Designing a minibinder against a Bacillota ferredoxin

The starting design is an 89-residue minibinder that lays two helices against a mostly helical face of its target, a ferredoxin from Bacillota. Every structure and binding outcome here is a computational prediction, and none has been measured.

Target sequence: MVETIQNCEAVCEHMTTHLKHRYDIHYRVRQLQFLRDCADICGLTAKFIARNSCFAKQAATLCAYICEVCGAECARFPDAESQSCAQICMHCARECRAFVIM

Starting design: SELERLKGQRAEVLALIAIDEKELNGYLNKIYALKAEEDAAEEEDPALAQEIYDTFKDAFRVLMIDNKHQDRLERIERRIAEVEAELAA

Folding the sequences together gives this model.
Amino acid sequence: MVETIQNCEAVCEHMTTHLKHRYDIHYRVRQLQFLRDCADICGLTAKFIARNSCFAKQAATLCAYICEVCGAECARFPDAESQSCAQICMHCARECRAFVIM
Amino acid sequence: SELERLKGQRAEVLALIAIDEKELNGYLNKIYALKAEEDAAEEEDPALAQEIYDTFKDAFRVLMIDNKHQDRLERIERRIAEVEAELAA
């Protein structure tokens, strides 16, 4: 669970670097924005879960939301990197929602 | 005493964390309500989607503030444990 969220953080961070070098970056502004937000909340959520924070479930709720939004945006683009990121984000969102109901 | 000062600082930061929780829950409740409205809509509503995202950004800001308060609390509790150990020796 924490490992899944940390992996999503890393994939989203890598994607922001990948997009900056793409010829079509001007069509990816929303994707870039969501990737940055997703990476940031994933990092914070993993910390809160690991330290048993009383806010861990609230962080995971926000993480699930942005991972779904980010995954949906990534899925709009045909490149393999975006499609792979979409799947990783959707998987992370499912893990975050499972954590919230525990 | 140093222990009394530290316990006062701990009480202060715990009060800040309680404020963070209240604000965070307010934003989360707003996100849930807006999301339910979006899910019920037959058509996409870009203005509604933007409001949800803006509310997410507000909630995330509160989490970042809370993370700083949690870090401060950890430092205070570690120092309290050190002082209590010194007094028990």

The binder's first helix, from I17 to Y32, runs along target F55, Q58, T61 and L62. On the second, F56, F60 and L63 cover a largely hydrophobic surface that includes target I41, L44, F48, L62, Y65 and I66. Polar contacts flank them: binder Y53 and K57 reach target D37, while binder N67 and D71 reach target R51.

Each design is made from the best so far, the incumbent, and compared with it. Substitutions are always in the binder.

1. Problem: What do L24→Y and F56→W do? Solution: They are expected to hurt badly. L24, on the first helix, rested against target Q58, and F56, on the second, sat among target D37, L62, Y65 and I66. Both replacements are bulkier, so crowding is plausible, but the variant cannot be placed reliably enough to tell.

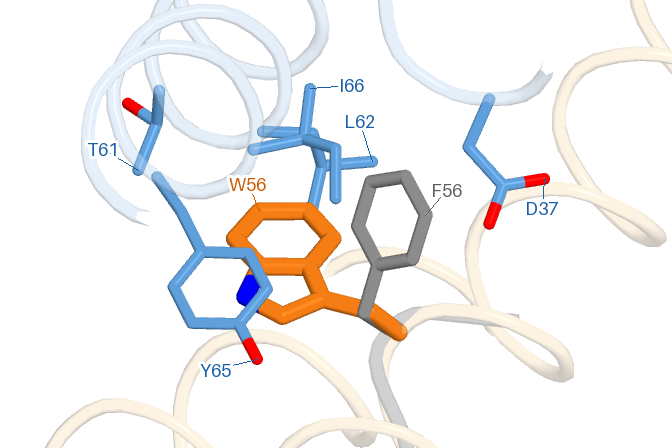
F56→W is overlaid on the earlier pose near target L62, Y65 and I66, with the old side chain gray, the new one orange and target residues blue. These views use one predicted model apiece and draw its polar contacts as dashes; the text counts only contacts that most of the models share.

2. Problem: How does the second helix take Y53→V, L63→I and D66→L? Solution: A large loss is predicted. Valine cannot make Y53's hydrogen bonds to target Q33 and D37. Isoleucine reshapes the side chain that met target L44, F48 and A59, and leucine removes a charge beside target F55. No dependable pose emerges to separate these effects.

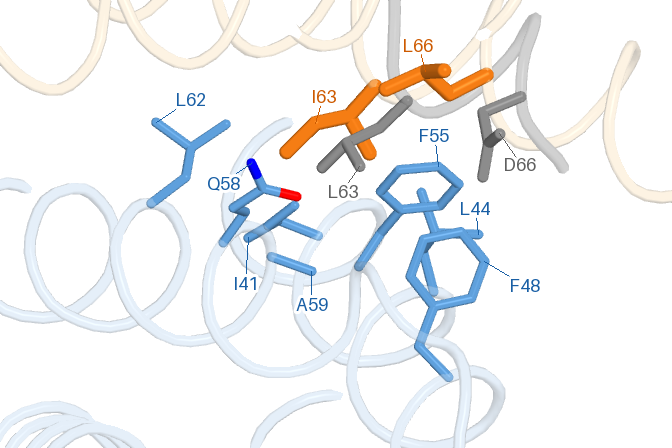
L63→I and D66→L are shown with target L44, F48, F55 and A59.

3. Problem: What about I31→V, D66→Q and N67→V? Solution: This set should hurt severely. I31 only grazed target L62, and D66 leaned on target F55. N67 touched target L44 and F48 and hydrogen-bonded to R51, which valine's side chain cannot do. That loss may matter, though the new binding mode is uncertain.

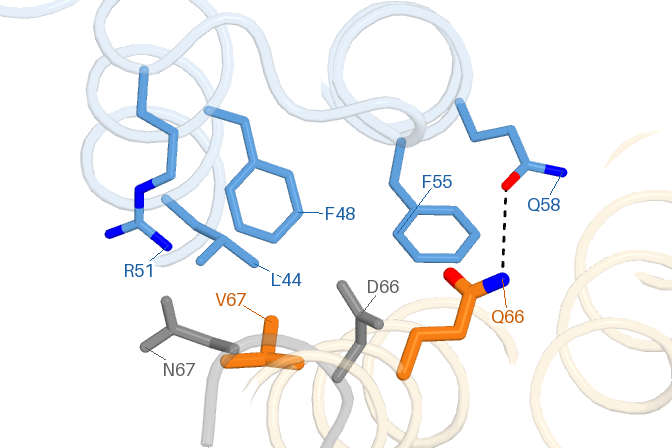
N67→V and D66→Q appear near target F48, R51 and F55.

4. Problem: Do N25→Q, F56→L and F60→Y improve the fit? Solution: They are expected to hurt considerably. Q25 gains a hydrogen bond to target Q58, and Y60 keeps phenylalanine's neighbors. L56 retains its hydrophobic partners but loses target D37, while binder L28 leaves target L62 and binder Y53 loses its bond to target Q33. These modest shifts do not clearly explain so large a drop.

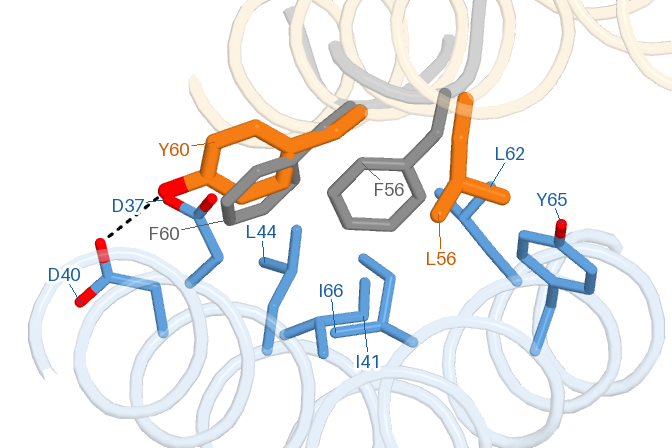
F60→Y and F56→L are drawn with target D40, I41, L44, L62 and Y65.

5. Problem: What follows from I52→R and Q70→A? Solution: Predicted binding suffers greatly. Arginine still lies against target Y65, as isoleucine did, but brings a charge with no evident partner. Alanine gives up Q70's faint contact with target C54 and F55. Either could contribute, and a new hydrogen bond from binder N25 to target Q58 does not compensate.

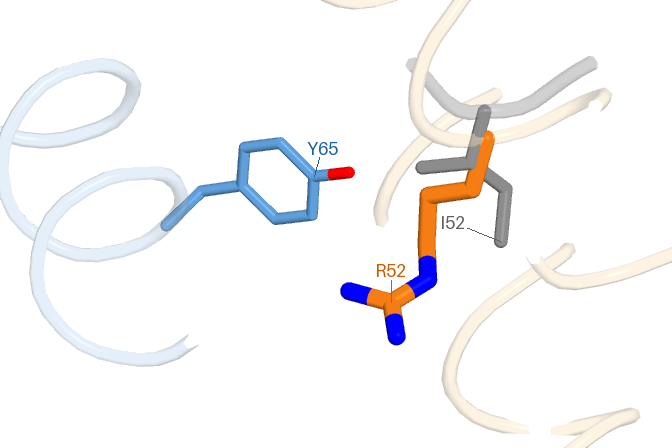
I52→R is shown beside target Y65.

6. Problem: How do L28→Q, Y32→D and K57→H fare? Solution: The combination is expected to hurt. Q28 hydrogen-bonds to the backbone of target Q58 but loses leucine's contact with L62, and D32 no longer reaches target T61. H57 reduces the salt bridge with target D37 to a hydrogen bond. The new polar contacts seem a poor trade for the lost packing.

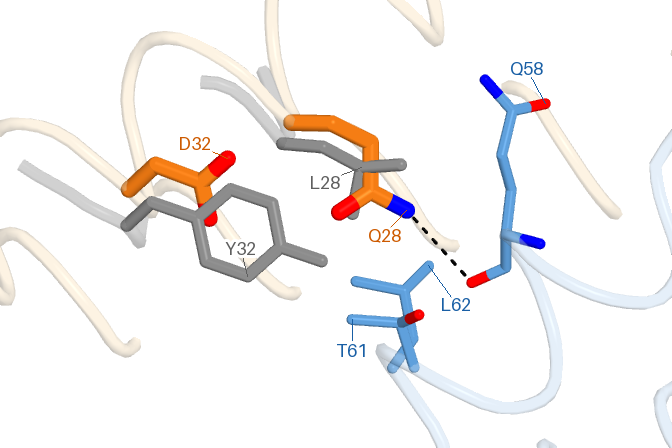
L28→Q and Y32→D appear opposite target Q58, T61 and L62.

7. Problem: What comes of L24→R, F60→Q and Q70→E? Solution: The model expects them to hurt a great deal. L24 lay against target Q58, F60 covered target D40, I41 and L44, and Q70 sat at the rim. Putting a polar amide over hydrophobic surface is a plausible cost, but there is no trustworthy pose to confirm it.

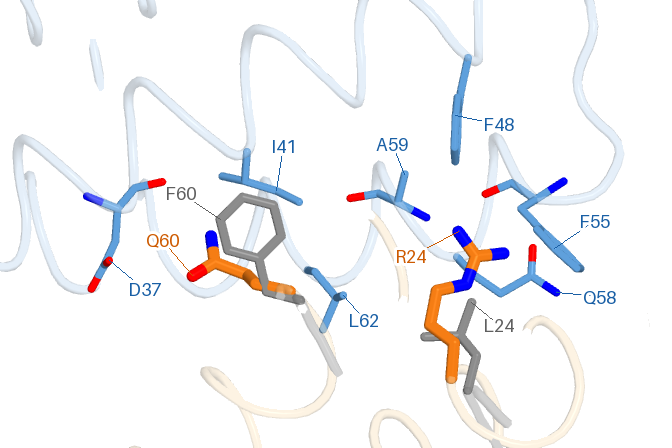
F60→Q and L24→R are overlaid on the earlier pose near target I41, F55 and Q58.

8. Problem: Is there room for I17→Y and A59→M? Solution: The pair is expected to hurt. Y17 meets target F55 as isoleucine did, but M59 only brushes target L62, where alanine sat snugly. Binder L24, L28 and Y32 lose contact with target Q58, L62 and T61 respectively, suggesting that the added bulk shifts the first helix.

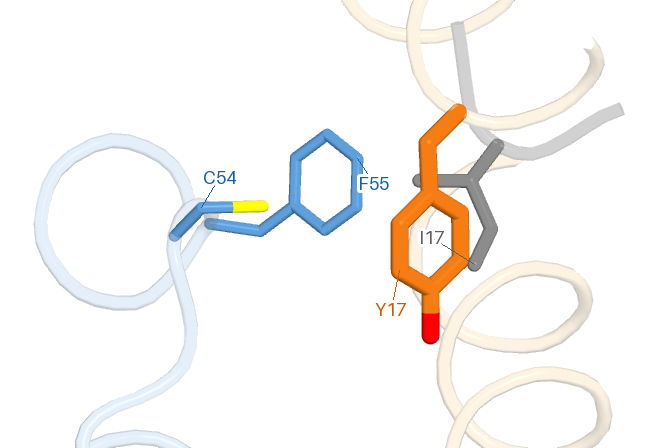
I17→Y is drawn beside target C54 and F55.

9. Problem: What is the effect of D20→V, L63→M and N67→S? Solution: They should hurt substantially. Position 20 stays clear of the target. M63 extends its reach to target Q58 and L62, while S67 keeps the bond to target R51 but loses L44. The same first-helix contacts vanish as in design 8, so methionine's wider reach may come at its neighbors' expense.

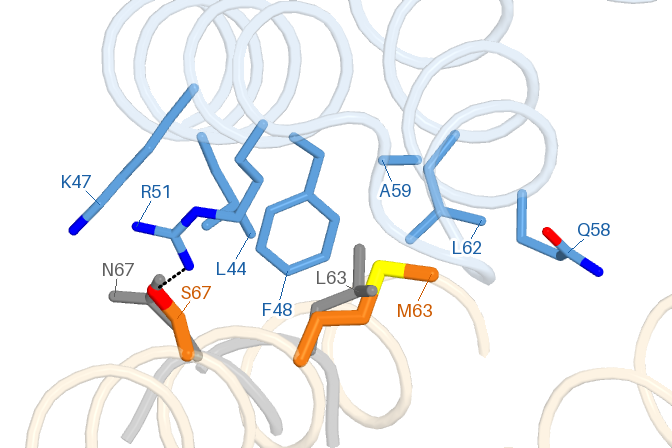
L63→M and N67→S are shown with target L44, F48, R51 and L62.

10. Problem: How do E21→Q, F60→L and Q70→D perform? Solution: They are expected to help, and this design becomes the incumbent. Q21 keeps its contact with target F55 and adds hydrogen bonds to Q58 and the C54 backbone. D70, where glutamine hardly engaged, touches target F48, hydrogen-bonds to S53 and forms a salt bridge with R51. These gains probably outweigh L60's smaller footprint, now just target I41, and binder N67's lost bond to target R51.

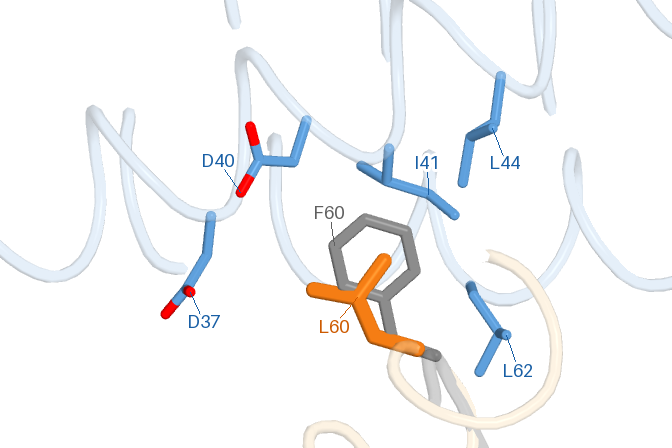
F60→L appears among target D37, D40, I41, L44 and L62.

11. Problem: What happens with F56→D, L60→F and L63→M? Solution: A steep decline is predicted, with no reliable placement. F60 restores the original residue over target I41, and M63 replaces a leucine touching target F55, A59 and L62. Aspartate at 56 is a natural suspect, since it would put a negative charge by hydrophobic target L62 and I66 and acidic D37.

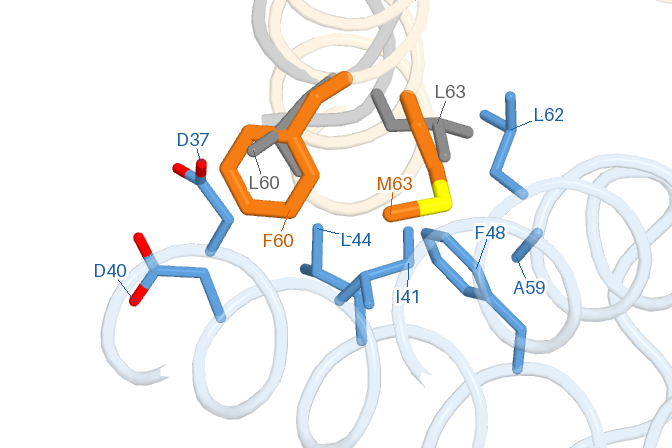
L63→M and L60→F are overlaid on the earlier pose near target I41, L44, F48 and L62.

12. Problem: What do I17→Y, L28→Q and E74→Y bring? Solution: They are expected to hurt heavily. I17 touched target F55, L28 spanned target Q58, T61 and L62, and E74 lay against target R51, whose charge suits an acid. The pose is unresolved, though Y17 and Q28 each appeared in an earlier losing design too.

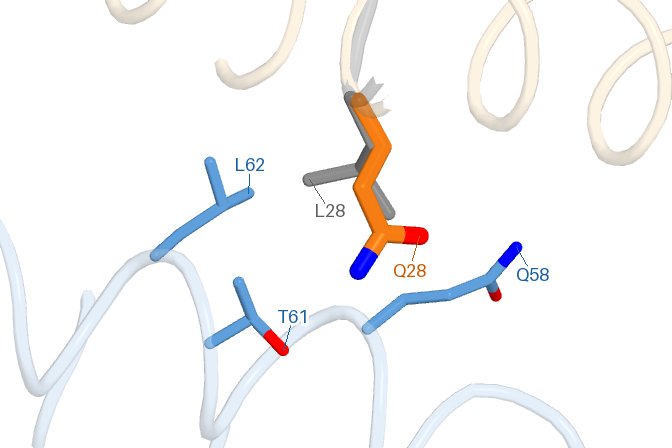
L28→Q is overlaid on the earlier pose beside target Q58, T61 and L62.

13. Problem: How does the interface respond to F56→M and M64→R? Solution: The pair should help, giving a new incumbent. Flexible M56 keeps target L62, Y65 and I66 and trades acidic D37 for hydrophobic V69. R64 turns a simple contact with target D40 into a salt bridge. Binder I31 and K35 also settle against target Y65, while binder I52 leaves it. Both substitutions look chemically well matched, and their shares cannot be separated.

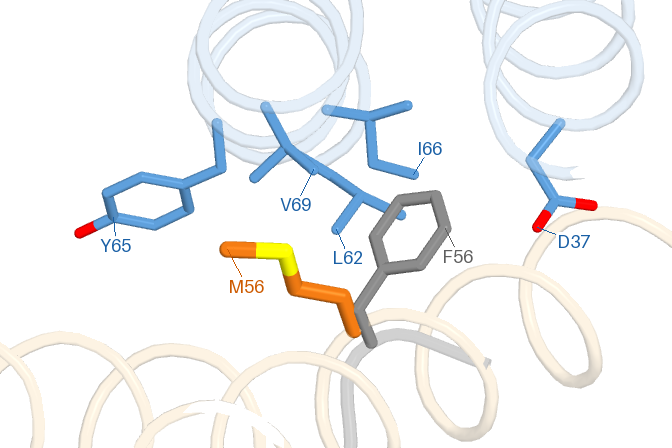
F56→M is shown with target D37, L62, Y65, I66 and V69.

14. Problem: What results from L24→V, D66→A and N67→E? Solution: These are expected to help and are carried forward. V24 keeps target Q58 but releases F55, which A66 still touches without aspartate's charge. E67 retains target L44 and F48 and adds a salt bridge to K47, which binder D71 now also engages. That pairing may drive the gain, despite the lost salt bridge between binder K57 and target D37.

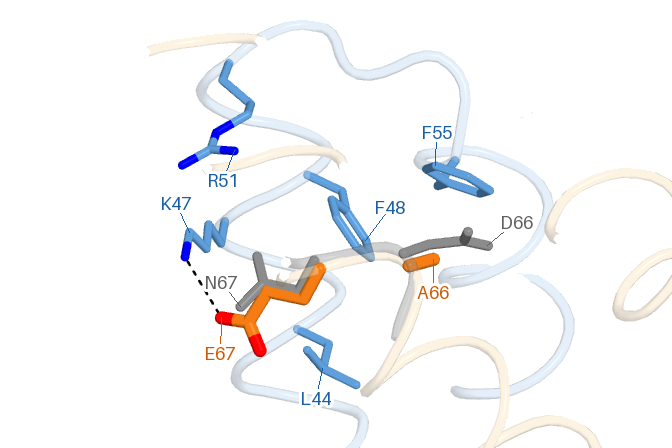
N67→E and D66→A appear with target L44, K47, F48, R51 and F55.

15. Problem: Where do I31→N, Y32→W and E67→P lead? Solution: To a large predicted loss. N31 still touches target Y65, and W32 skims it as tyrosine did. P67 keeps target F48 but loses L44 and the K47 salt bridge. Proline also lacks the backbone hydrogen that a helix needs, so it may distort this stretch.

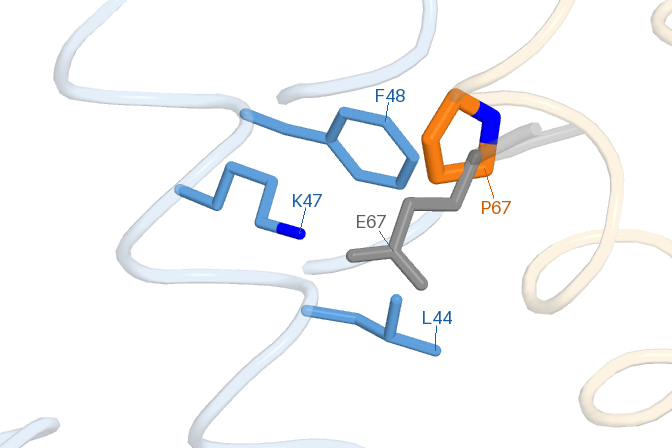
E67→P is drawn near target L44, K47 and F48.

16. Problem: What about I31→M, Y53→F and E67→Q? Solution: They are expected to hurt. M31 adds target L62 to its contact with Y65, but binder M56 loses target L62 and V69. F53 lacks the hydroxyl that bonded to target D37, and Q67 keeps glutamate's packing without the salt bridge to target K47. Those polar contacts probably matter, although neither is tested alone.

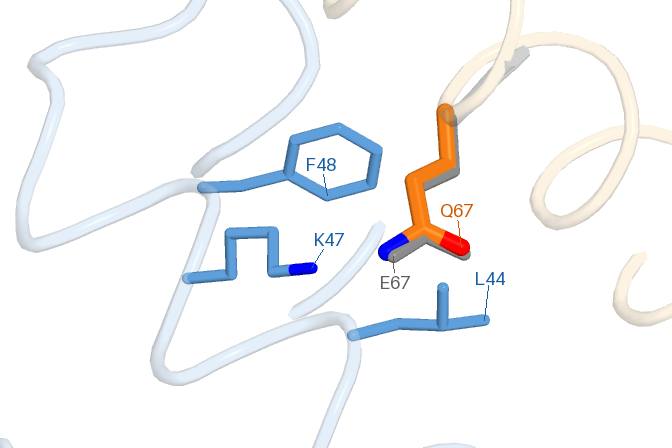
E67→Q is shown near target L44, K47 and F48.

17. Problem: How do D20→Y, Q21→K and A66→K turn out? Solution: The prediction is that they hurt sharply. Y20 meets target F55 more loosely than aspartate did, and K21 loses the bond to the target C54 backbone. K66 gains target F48 and a hydrogen bond to S53, but binder D70 loses target F48. Added positive charge near target K47 and R51 may also be unwelcome.

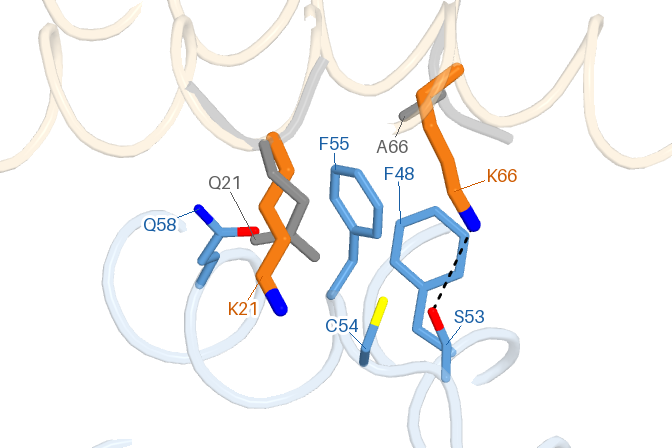
Q21→K and A66→K appear with target F48, S53, C54, F55 and Q58.

18. Problem: What do V24→I, A59→S and R64→N change? Solution: They are expected to make little difference, so the incumbent stays. I24 and S59 preserve the contacts with target Q58 and L62. N64 drops the salt bridge to target D40, but binder K57 regains its bridge to target D37, which may offset the loss.

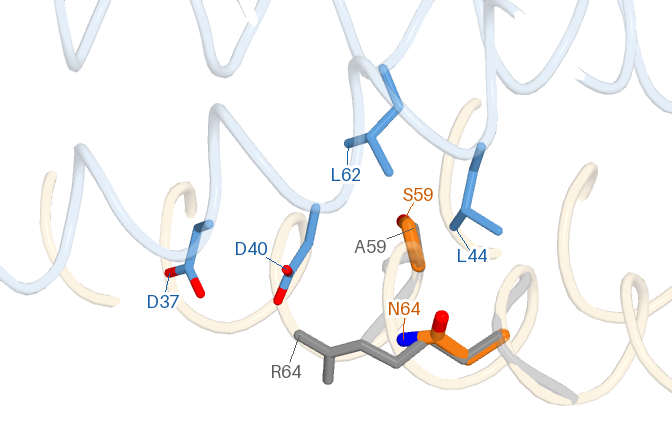
R64→N and A59→S are drawn with target D37, D40, L44 and L62.

The best overall is design 14, which has a confidently modelled interface and is predicted to bind far better than the start. It carries E21→Q, L24→V, F56→M, F60→L, M64→R, D66→A, N67→E and Q70→D.

Final design: SELERLKGQRAEVLALIAIDQKEVNGYLNKIYALKAEEDAAEEEDPALAQEIYDTMKDALRVLRIAEKHDDRLERIERRIAEVEAELAA

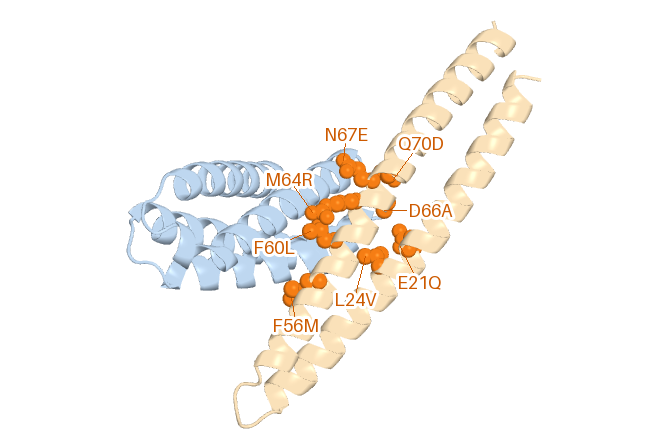
The whole final complex shows the target in pale blue, the binder in pale orange and side chains that differ from the start as orange spheres.

Because substitutions came in groups, the lessons for individual positions are inferences. For the core, the predictions favor moderately sized hydrophobic side chains on the binder: methionine at 56 against target L62, Y65, I66 and V69, and leucines at 28, 60 and 63. Small residues suit 24, 59 and 66.

Around that core, they favor matched polar groups. Acids at binder 67, 70 and 71 face target K47 and R51. Binder Q21 bonds to target Q58 and the C54 backbone, and binder Y53 offers its hydroxyl to target D37. Binder R64 pairs with target D40, though that bridge appears replaceable.

The predictions argue against large aromatics at binder 17 and 24, tryptophan or aspartate at 56, glutamine at 28 or 60, lysine at 21 or 66, and proline at 67. They also give little reason to chase an extra contact when it displaces those of neighboring residues.